Substitutions in a minibinder against a Coxiellaceae DUF721 domain-containing protein

Target, the DUF721 domain-containing protein from Coxiellaceae (possibly a single domain of it): MKSTQTEDPKSIIHYFKTGSLKFIVQKANQITTLKKILENLLPSEIIPYCQVMNISYKTLILRLDNAAWATRVRYLIPNLIEAFSQRKMHITSIQCRVRPNTITSRV

Starting minibinder: SSEEEAEKFIRELLKEFEENGENLSDSEIKKFIEKYGFSKEELAEALAKIVKDENDVVVIVLAAKIISVLESMQ

In silico complex, binder last:
Amino acid sequence: MKSTQTEDPKSIIHYFKTGSLKFIVQKANQITTLKKILENLLPSEIIPYCQVMNISYKTLILRLDNAAWATRVRYLIPNLIEAFSQRKMHITSIQCRVRPNTITSRV
Amino acid sequence: SSEEEAEKFIRELLKEFEENGENLSDSEIKKFIEKYGFSKEELAEALAKIVKDENDVVVIVLAAKIISVLESMQ
């Protein structure tokens, strides 16, 4: 019998800042969806070396460990944008930045 | 103010999150929150301010982890 529990108490965070914190959670869910799309469309060998860095004003910024991976992803950008559009995610630009992911490279 | 201190706390936690390869567990986050004694309301306000218009994936992911921890703490 669930009639006595009409809904779970909202967290204090949600109750206190419903609009703001709901937006954060929604944005995190969008990021999760973006990562799943990338994992399905990018070659599996690239996935460990590709990171979503930033989403700014419909621009997705990806980090790739080297130029060869970045070149392969750049050829896939139109397919990625189309896939995002099909899911109502309006990403109009994808940038690939080459950043070696080794400690020696980042010193 | 205590809200300003909560904001600085979250920014410091973000720096550690980024520097440690985004590898902070929920229990580590809980320990930090309990150590400094911020209320859930102070942290929620600071989080909302920090992530307003934020597009950095690391910041958004950490914020979501903190929200999850705060909900678990009741």

All structures were modeled, so every effect on binding is a prediction rather than a measurement.

1. The first mutant was p.Asn55Asp/p.Ile60Met/p.Glu71Lys. Binder loop residue Asn55 hydrogen-bonded to target Lys27, lay against target Ile55 and Ser56, and paired its backbone with that of Ile55. In binder helix 4, Ile60 rested on target Lys27, Ala28 and Ile31, while Glu71 had no stable contact. The mutant scored far below the starting design, which remained the running best. It could not be placed reliably on the target, leaving the responsible substitution unidentified.

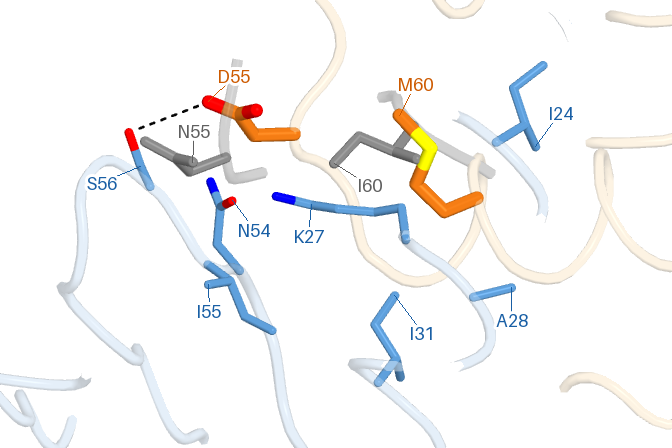
p.Ile60Met and p.Asn55Asp near target Lys27, Ala28, Ile31 and Ile55, with old side chains gray, new ones orange and target residues blue. Each close-up shows one of several predicted models, with close polar atoms joined by dashes; the discussion ignores those that don't recur across predictions.

2. p.Glu45Asp/p.Asn55Ser shortened binder Glu45, a helix 3 residue without a stable partner, and Asn55, which bonded to target Lys27 and Ile55. Predicted binding was essentially unchanged, and the mutant was not kept. Ser55 retained the backbone bond and exchanged target Lys27 for Asn54, Asp45 hydrogen-bonded to target Tyr15, and binder Val51 reached target Phe23. Gains and losses may have balanced.

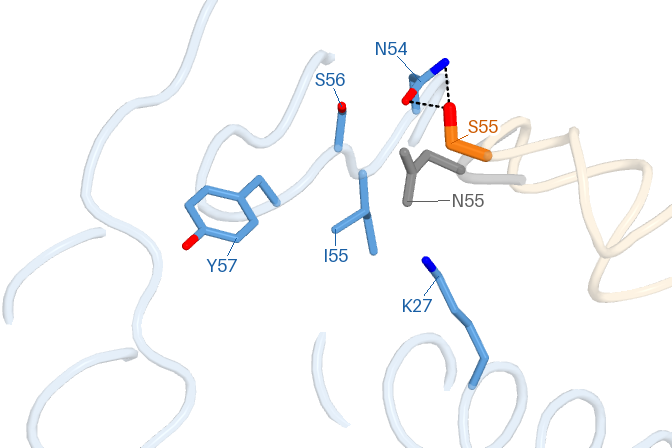
p.Asn55Ser beside target Lys27, Asn54, Ile55 and Ser56.

3. In p.Glu41Tyr/p.Glu45Ala/p.Ile67Met, the binder residues replaced were Glu41, which met target Ile12, the unpaired Glu45, and Ile67 of helix 4, which lay on target Leu21 and Val25. A large loss of binding was predicted, with no dependable pose. Flexible methionine may have suited that hydrophobic patch less well than branched isoleucine, although the helix 3 substitutions could also have been responsible.

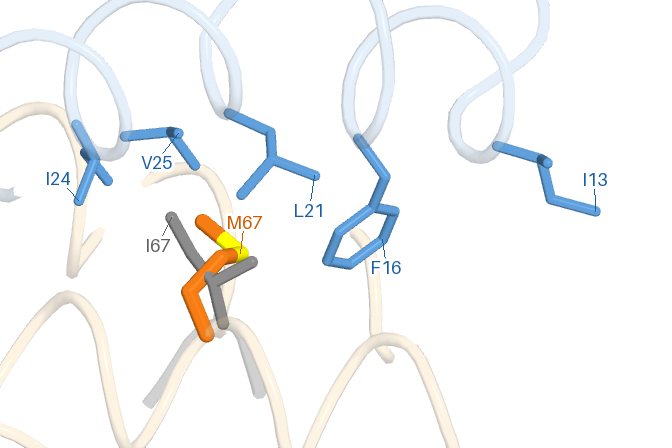
p.Ile67Met near target Leu21, Ile24 and Val25.

4. p.Lys40Arg/p.Leu47Asn/p.Asn55Gln altered binder Lys40, which contacted target Ile12, Leu47, which grazed target Leu21, and the hydrogen-bonding Asn55. This mutant was expected to be a much weaker binder, and its placement was uncertain. Asparagine is polar and a poor helix former, so substituting it for Leu47 may have destabilized helix 3.

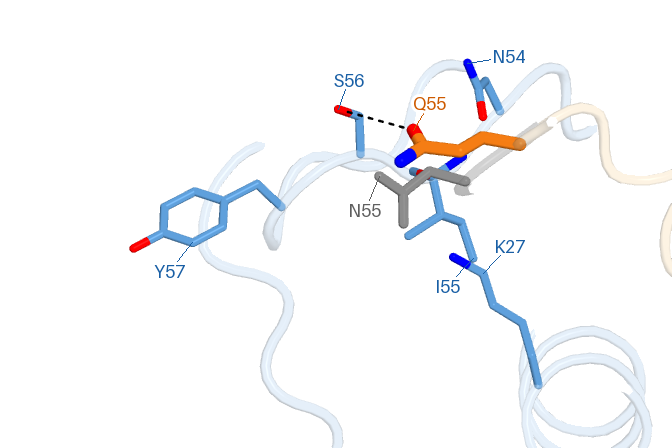
p.Asn55Gln beside target Lys27, Asn54, Ile55 and Ser56.

5. Binder Glu54, whose backbone bonded to target Lys27, was changed along with Ile60, beside the same lysine, and the noncontacting Glu71 in p.Glu54Ile/p.Ile60Arg/p.Glu71Tyr. The combination was predicted to impair binding severely. No reliable complex emerged, but a long, positive arginine would plausibly be both crowded by target Ala28 and Ile31 and repelled by Lys27.

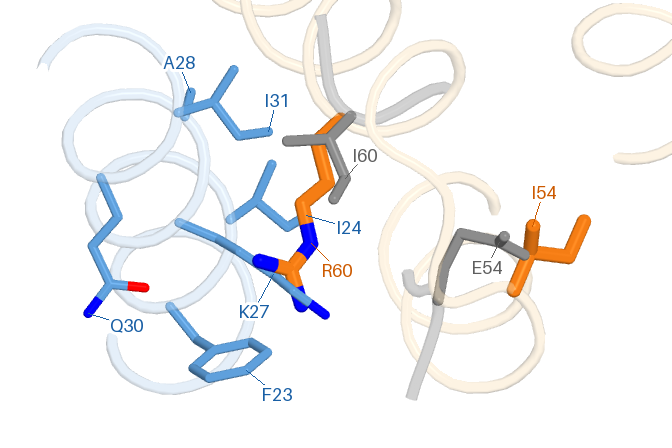
p.Ile60Arg and p.Glu54Ile, overlaid on the earlier design's pose, near target Phe23, Lys27, Ala28 and Ile31.

6. p.Ala44Leu/p.Asp53Glu/p.Ile60Met lengthened binder Ala44, in marginal contact with target Leu21, Asp53, which had no lasting contact, and Ile60, on target Lys27, Ala28 and Ile31. It scored far below the running best and lacked a trustworthy pose. Sharing Met60 with mutant 1 cast suspicion on that residue without isolating its effect.

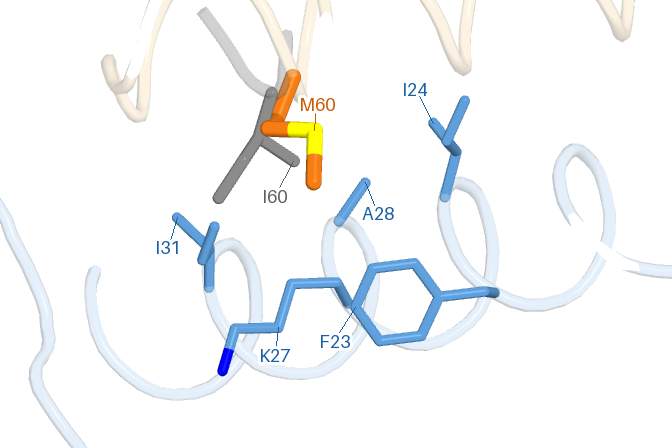
p.Ile60Met facing target Ile24, Lys27, Ala28 and Ile31.

7. p.Ile60Phe/p.Ile67Met replaced the binder isoleucines lying near target Ala28 and on target Leu21 and Val25, respectively. The result was a large predicted loss, without a well-defined binding mode. Both new residues were hydrophobic, suggesting that shape mattered where helix 4 met the target helix.

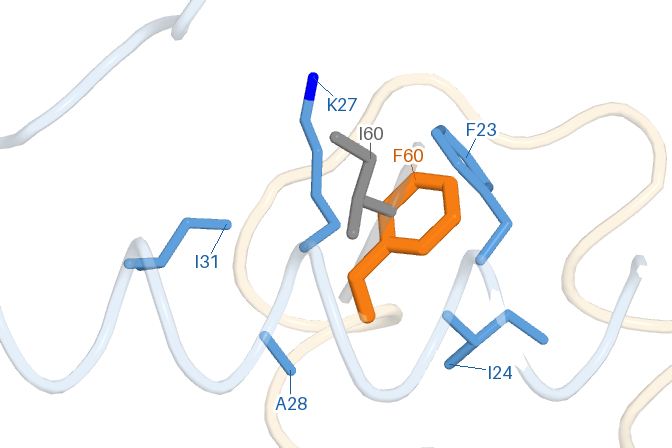
p.Ile60Phe facing target Ile24, Lys27, Ala28 and Ile31.

8. p.Glu41Leu/p.Glu45Ile/p.Asp53Glu changed acidic residues of binder helix 3, of which only Glu41 had a steady contact, with target Ile12. The mutant was expected to be a weaker binder. Its position was unresolved, so contacts offered no explanation, though removing negative charge may have reduced attraction to the lysine-rich target.

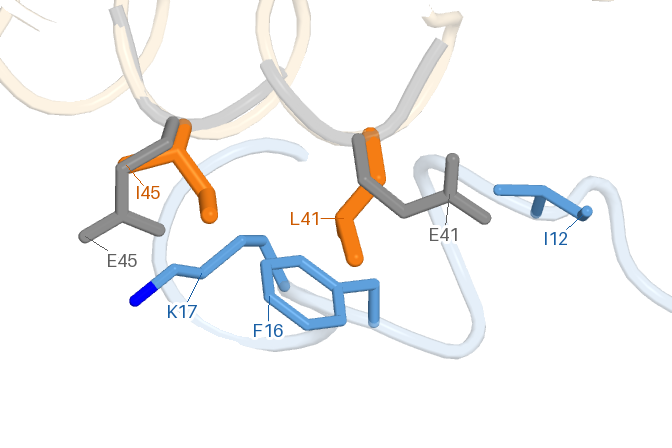
p.Glu41Leu and p.Glu45Ile, overlaid on the earlier design's pose, near target Ile12, Phe16 and Lys17.

9. In p.Glu45Arg/p.Asn55Ile/p.Glu71Asp, neither binder glutamate had a stable partner, whereas Asn55 bonded to target Lys27 and Ile55. These substitutions were predicted to impair binding and gave no dependable pose. Isoleucine cannot form side-chain hydrogen bonds and may have strained the loop; the charge reversal at position 45 was another possible cause.

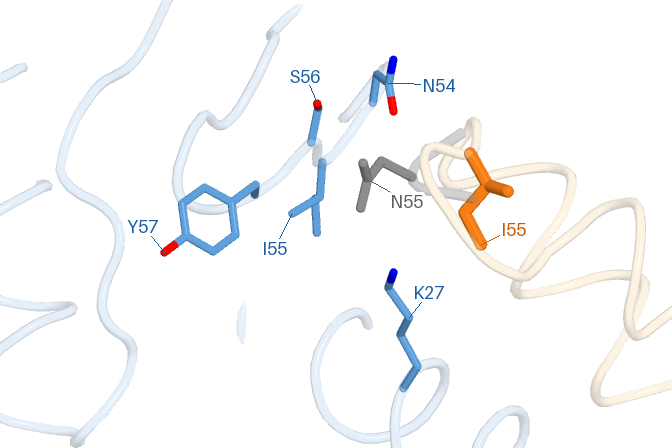
p.Asn55Ile beside target Lys27, Asn54, Ile55 and Ser56.

10. p.Glu54Pro/p.Asp56Thr/p.Glu71Gln involved binder Glu54, backbone-bonded to target Lys27, Asp56, which brushed target Met53 and Asn54, and the free Glu71. The mutant scored level with the starting design, which stayed the running best. Pro54 kept the backbone bond and met target Phe23, while Thr56 remained peripheral. Gln71 reached target Phe16, and binder Val57 reached target Ile55. These additional contacts apparently contributed little on balance.

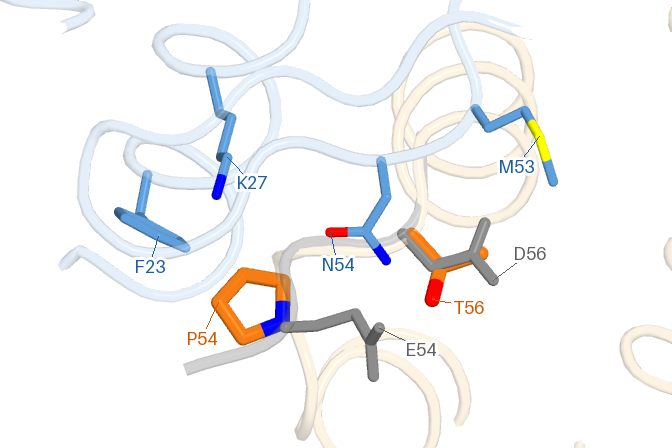
p.Glu54Pro and p.Asp56Thr near target Phe23, Lys27, Met53 and Asn54.

11. p.Val57Ala/p.Val61Leu modified neighboring turns of binder helix 4. Val57 sat against target Ile31, Val52, Met53 and Asn54, with a backbone-to-backbone hydrogen bond to Met53; Val61 had no stable contact. The pair was predicted to improve binding greatly and became the running best. Ala57 kept those interactions except with Asn54, and Leu61 reached target Ala28 and Ile31. The binder shifted, losing the bonds from its Glu54 and Asn55 to target Lys27, and its contact with target Ser56. Less bulk by the target strand and more hydrophobic reach toward the target helix probably seated it better, though neither substitution was tested alone.

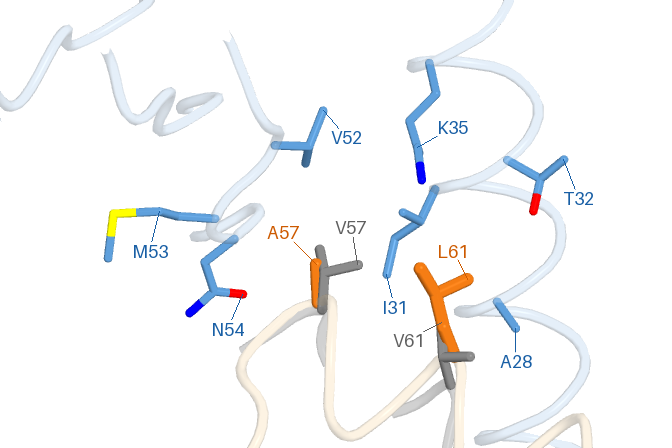
p.Val57Ala and p.Val61Leu against target Ala28, Ile31, Val52 and Met53.

12. p.Ala44Ser/p.Ala48Ile/p.Asp56Asn was built on mutant 11, where binder Ala44 touched target Tyr15, Ala48 had no steady partner, and Asp56 skimmed target Met53 and Asn54. It scored above the running best and replaced it. Ile48 lay against target Lys17, Ser20 and Leu21, Ser44 met Leu21, and Asn56 stayed marginal. Binder Glu45 gained contact and a salt bridge with target Lys17, and binder Asn55 gained a backbone hydrogen bond with target Asn54. Isoleucine probably filled space that alanine had left empty, but the gain belonged to the set.

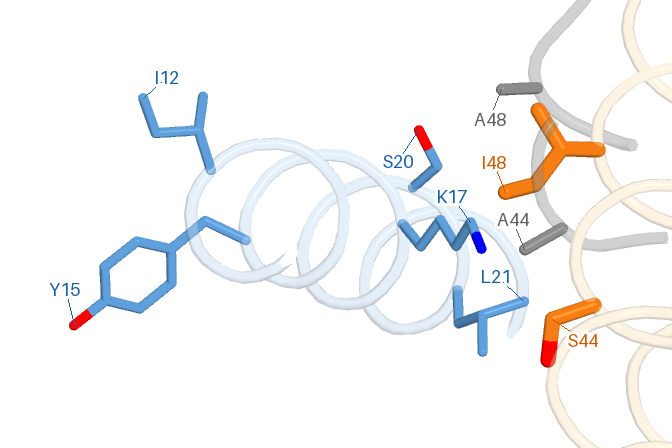
p.Ala44Ser and p.Ala48Ile near target Tyr15, Lys17, Ser20 and Leu21.

13. p.Ser44Ile/p.Ala63Gln enlarged binder Ser44, on target Leu21, and Ala63, just within reach of target Ile24. A much weaker binder was predicted. Gln63 added nothing, while Ile44 touched target Ile12, Tyr15 and Leu21 in a shifted pose. Binder Glu45 left target Lys17 for Lys10 and Tyr15, binder Ile48 gained Tyr15, and binder Ile67 lost target Val25. Bulk at position 44 may have pushed the binder out of a better arrangement despite the new contacts.

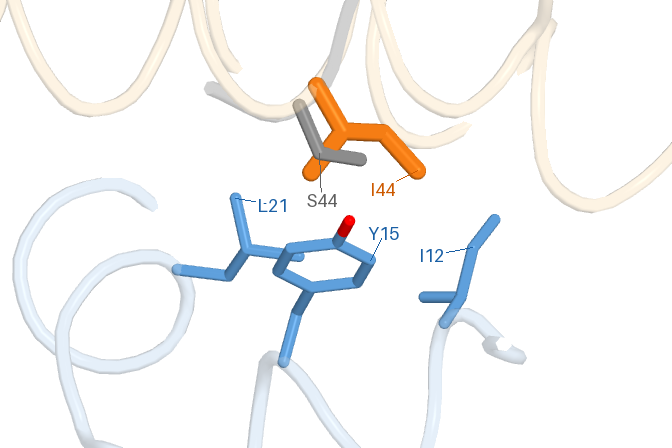
p.Ser44Ile near target Ile12, Tyr15 and Leu21, with the old binder overlaid on the new pose.

14. p.Leu47Glu/p.Val51Lys/p.Ala57Asp placed charges at binder Leu47, now without steady target contact, Val51, on target Ile24, and Ala57, against target Ile31, Val52 and Met53. The mutant scored far below the running best and could not be positioned reliably. Burying charges against hydrophobic residues costs them their hydration, a likely penalty at positions 51 and 57.

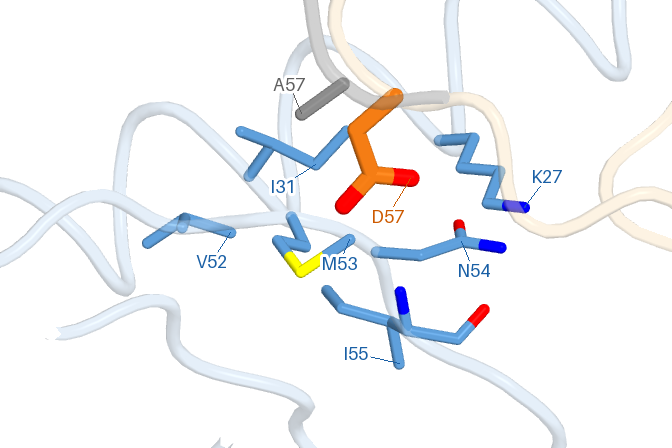
p.Ala57Asp, overlaid on the earlier design's pose, near target Ile31, Val52 and Met53.

15. Aromatic residues replaced binder Glu45, salt-bridged to target Lys17, and Ile48, on target Lys17, Ser20 and Leu21, in p.Glu45Tyr/p.Ile48Trp. This was predicted to impair binding. Tyr45 only grazed target Ile12 and Phe16, and Trp48 lay on target Phe16 and Ser20 but missed Lys17 and Leu21. The rings evidently did not compensate for the lost charge pair and the fit of isoleucine.

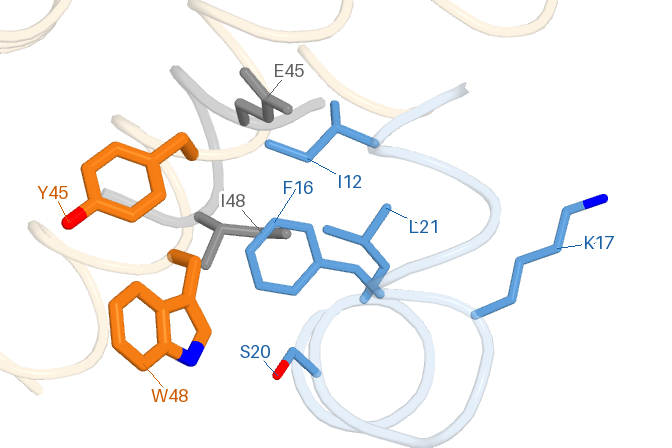
p.Ile48Trp and p.Glu45Tyr near target Phe16, Lys17, Ser20 and Leu21.

16. p.Glu19Asp/p.Asn56Ser changed Glu19 in binder helix 1, which had no lasting target contact, and Asn56, which brushed target Met53. Predicted binding stayed about the same, and mutant 12 remained the running best. Asp19 found no partner and Ser56 only skimmed target Met53 and Asn54, consistent with minor roles for both positions.

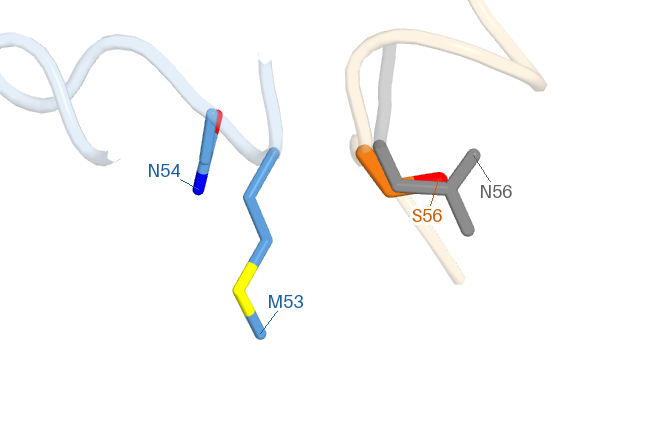
p.Asn56Ser beside target Met53 and Asn54.

17. p.Ile48Tyr/p.Ala57Tyr put tyrosines at binder Ile48, on target Lys17, Ser20 and Leu21, and Ala57, on target Ile31, Val52 and Met53. A large predicted loss followed, with no credible pose. A ring at position 57 probably could not fit where the binder backbone approached target Met53, and Tyr48 may have shared the poor fit suspected for tryptophan.

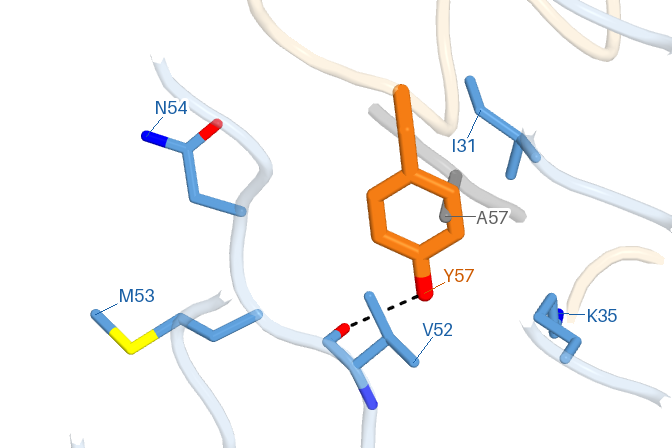
p.Ala57Tyr near target Ile31, Lys35, Val52 and Met53.

18. p.Glu45Asp/p.Val59Ala/p.Ile60Thr shortened binder Glu45, paired with target Lys17, the noncontacting Val59, and Ile60, on target Lys27, Ala28 and Ile31. The mutant was expected to be a stronger binder and became the running best. Asp45 kept the salt bridge, Thr60 kept the partners of isoleucine, and Ala59 made no stable contact. Binder Asn55 gained a further hydrogen bond to target Asn54. Threonine, branched like isoleucine but smaller, may have eased a tight site, consistent with the predicted losses in mutants carrying Met, Arg or Phe there. Its contribution was not isolated.

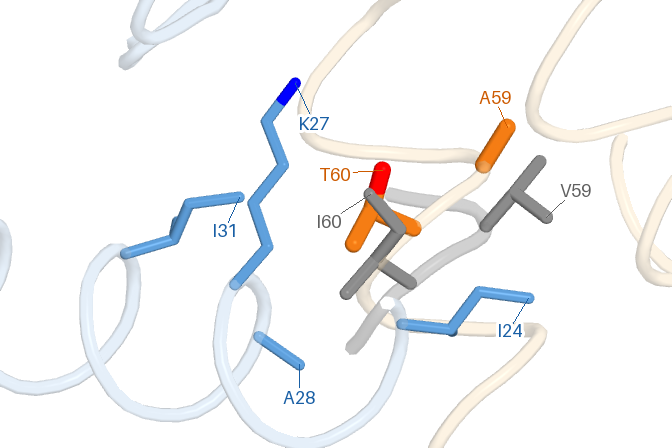
p.Ile60Thr and p.Val59Ala near target Ile24, Lys27, Ala28 and Ile31.

19. p.Glu18Met/p.Ser44Trp/p.Ile67Ala changed binder Glu18, which had no steady contact, Ser44, on target Leu21, and Ile67, now on target Leu21, Ile24 and Val25. The mutant scored far below the running best. Trp44 reached target His14 as well as Leu21, but neither Met18 nor Ala67 held a stable contact. Uncovering the hydrophobic patch beneath position 67 was a likely cost, and bulk at position 44 may have added to it.

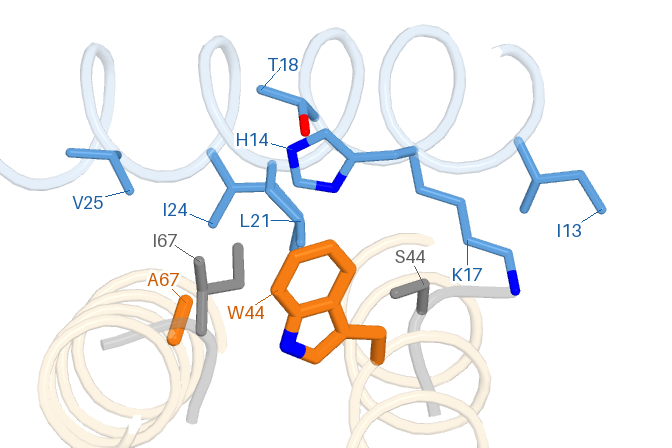
p.Ser44Trp and p.Ile67Ala near target His14, Leu21, Ile24 and Val25.

The best design overall was mutant 18, which also carried the substitutions of mutants 11 and 12. It was expected to be a much stronger binder than the starting design, and its interface was modeled with confidence.

Final minibinder: SSEEEAEKFIRELLKEFEENGENLSDSEIKKFIEKYGFSKEELSDALIKIVKDENNAVATLLAAKIISVLESMQ

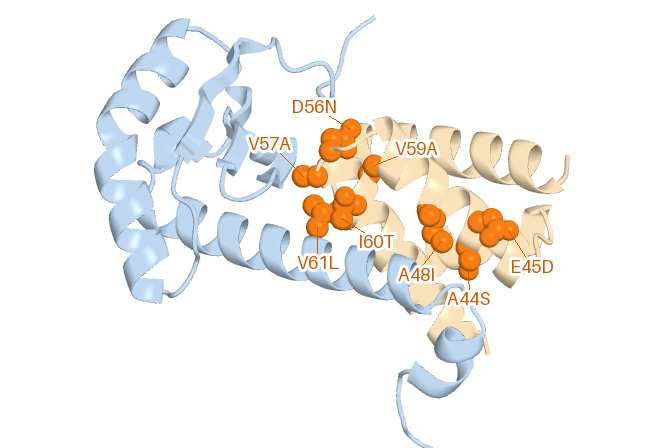
The final complex, with the target pale blue, the binder pale orange and side chains that differ from the start shown as orange spheres.

The predictions favored a binder that covered the hydrophobic face of the target helix from Leu21 to Ile31 with closely fitted, mostly aliphatic side chains. Binder Ile67 covered target Leu21, Ile24 and Val25, binder Val51 met target Ile24, and binder Leu61 reached target Ala28 and Ile31. Binder position 48 favored isoleucine against target Lys17, Ser20 and Leu21. Small residues were preferred at the apparently tight sites: binder Ala57 at target Ile31, Val52 and Met53, binder Thr60 over target Lys27, Ala28 and Ile31, and binder Ser44 beside target Leu21.

Polar interactions bordered this surface. The favored design paired binder Asp45 with target Lys17 and binder Glu22 with target Lys35. It also hydrogen-bonded binder Asn55 to target Asn54, and the backbone of binder Ala57 to that of target Met53. Binder position 56 tolerated several small polar residues.

The predictions argued against bulk at binder positions 44, 57 and 60, aromatic rings at 48, charges at 51 and 57, loss of the acid at 45, and methionine or alanine at 67. Because every mutant combined substitutions, these preferences remained inferences. Overall, modeled binding appeared to depend more on side-chain fit than on added contacts.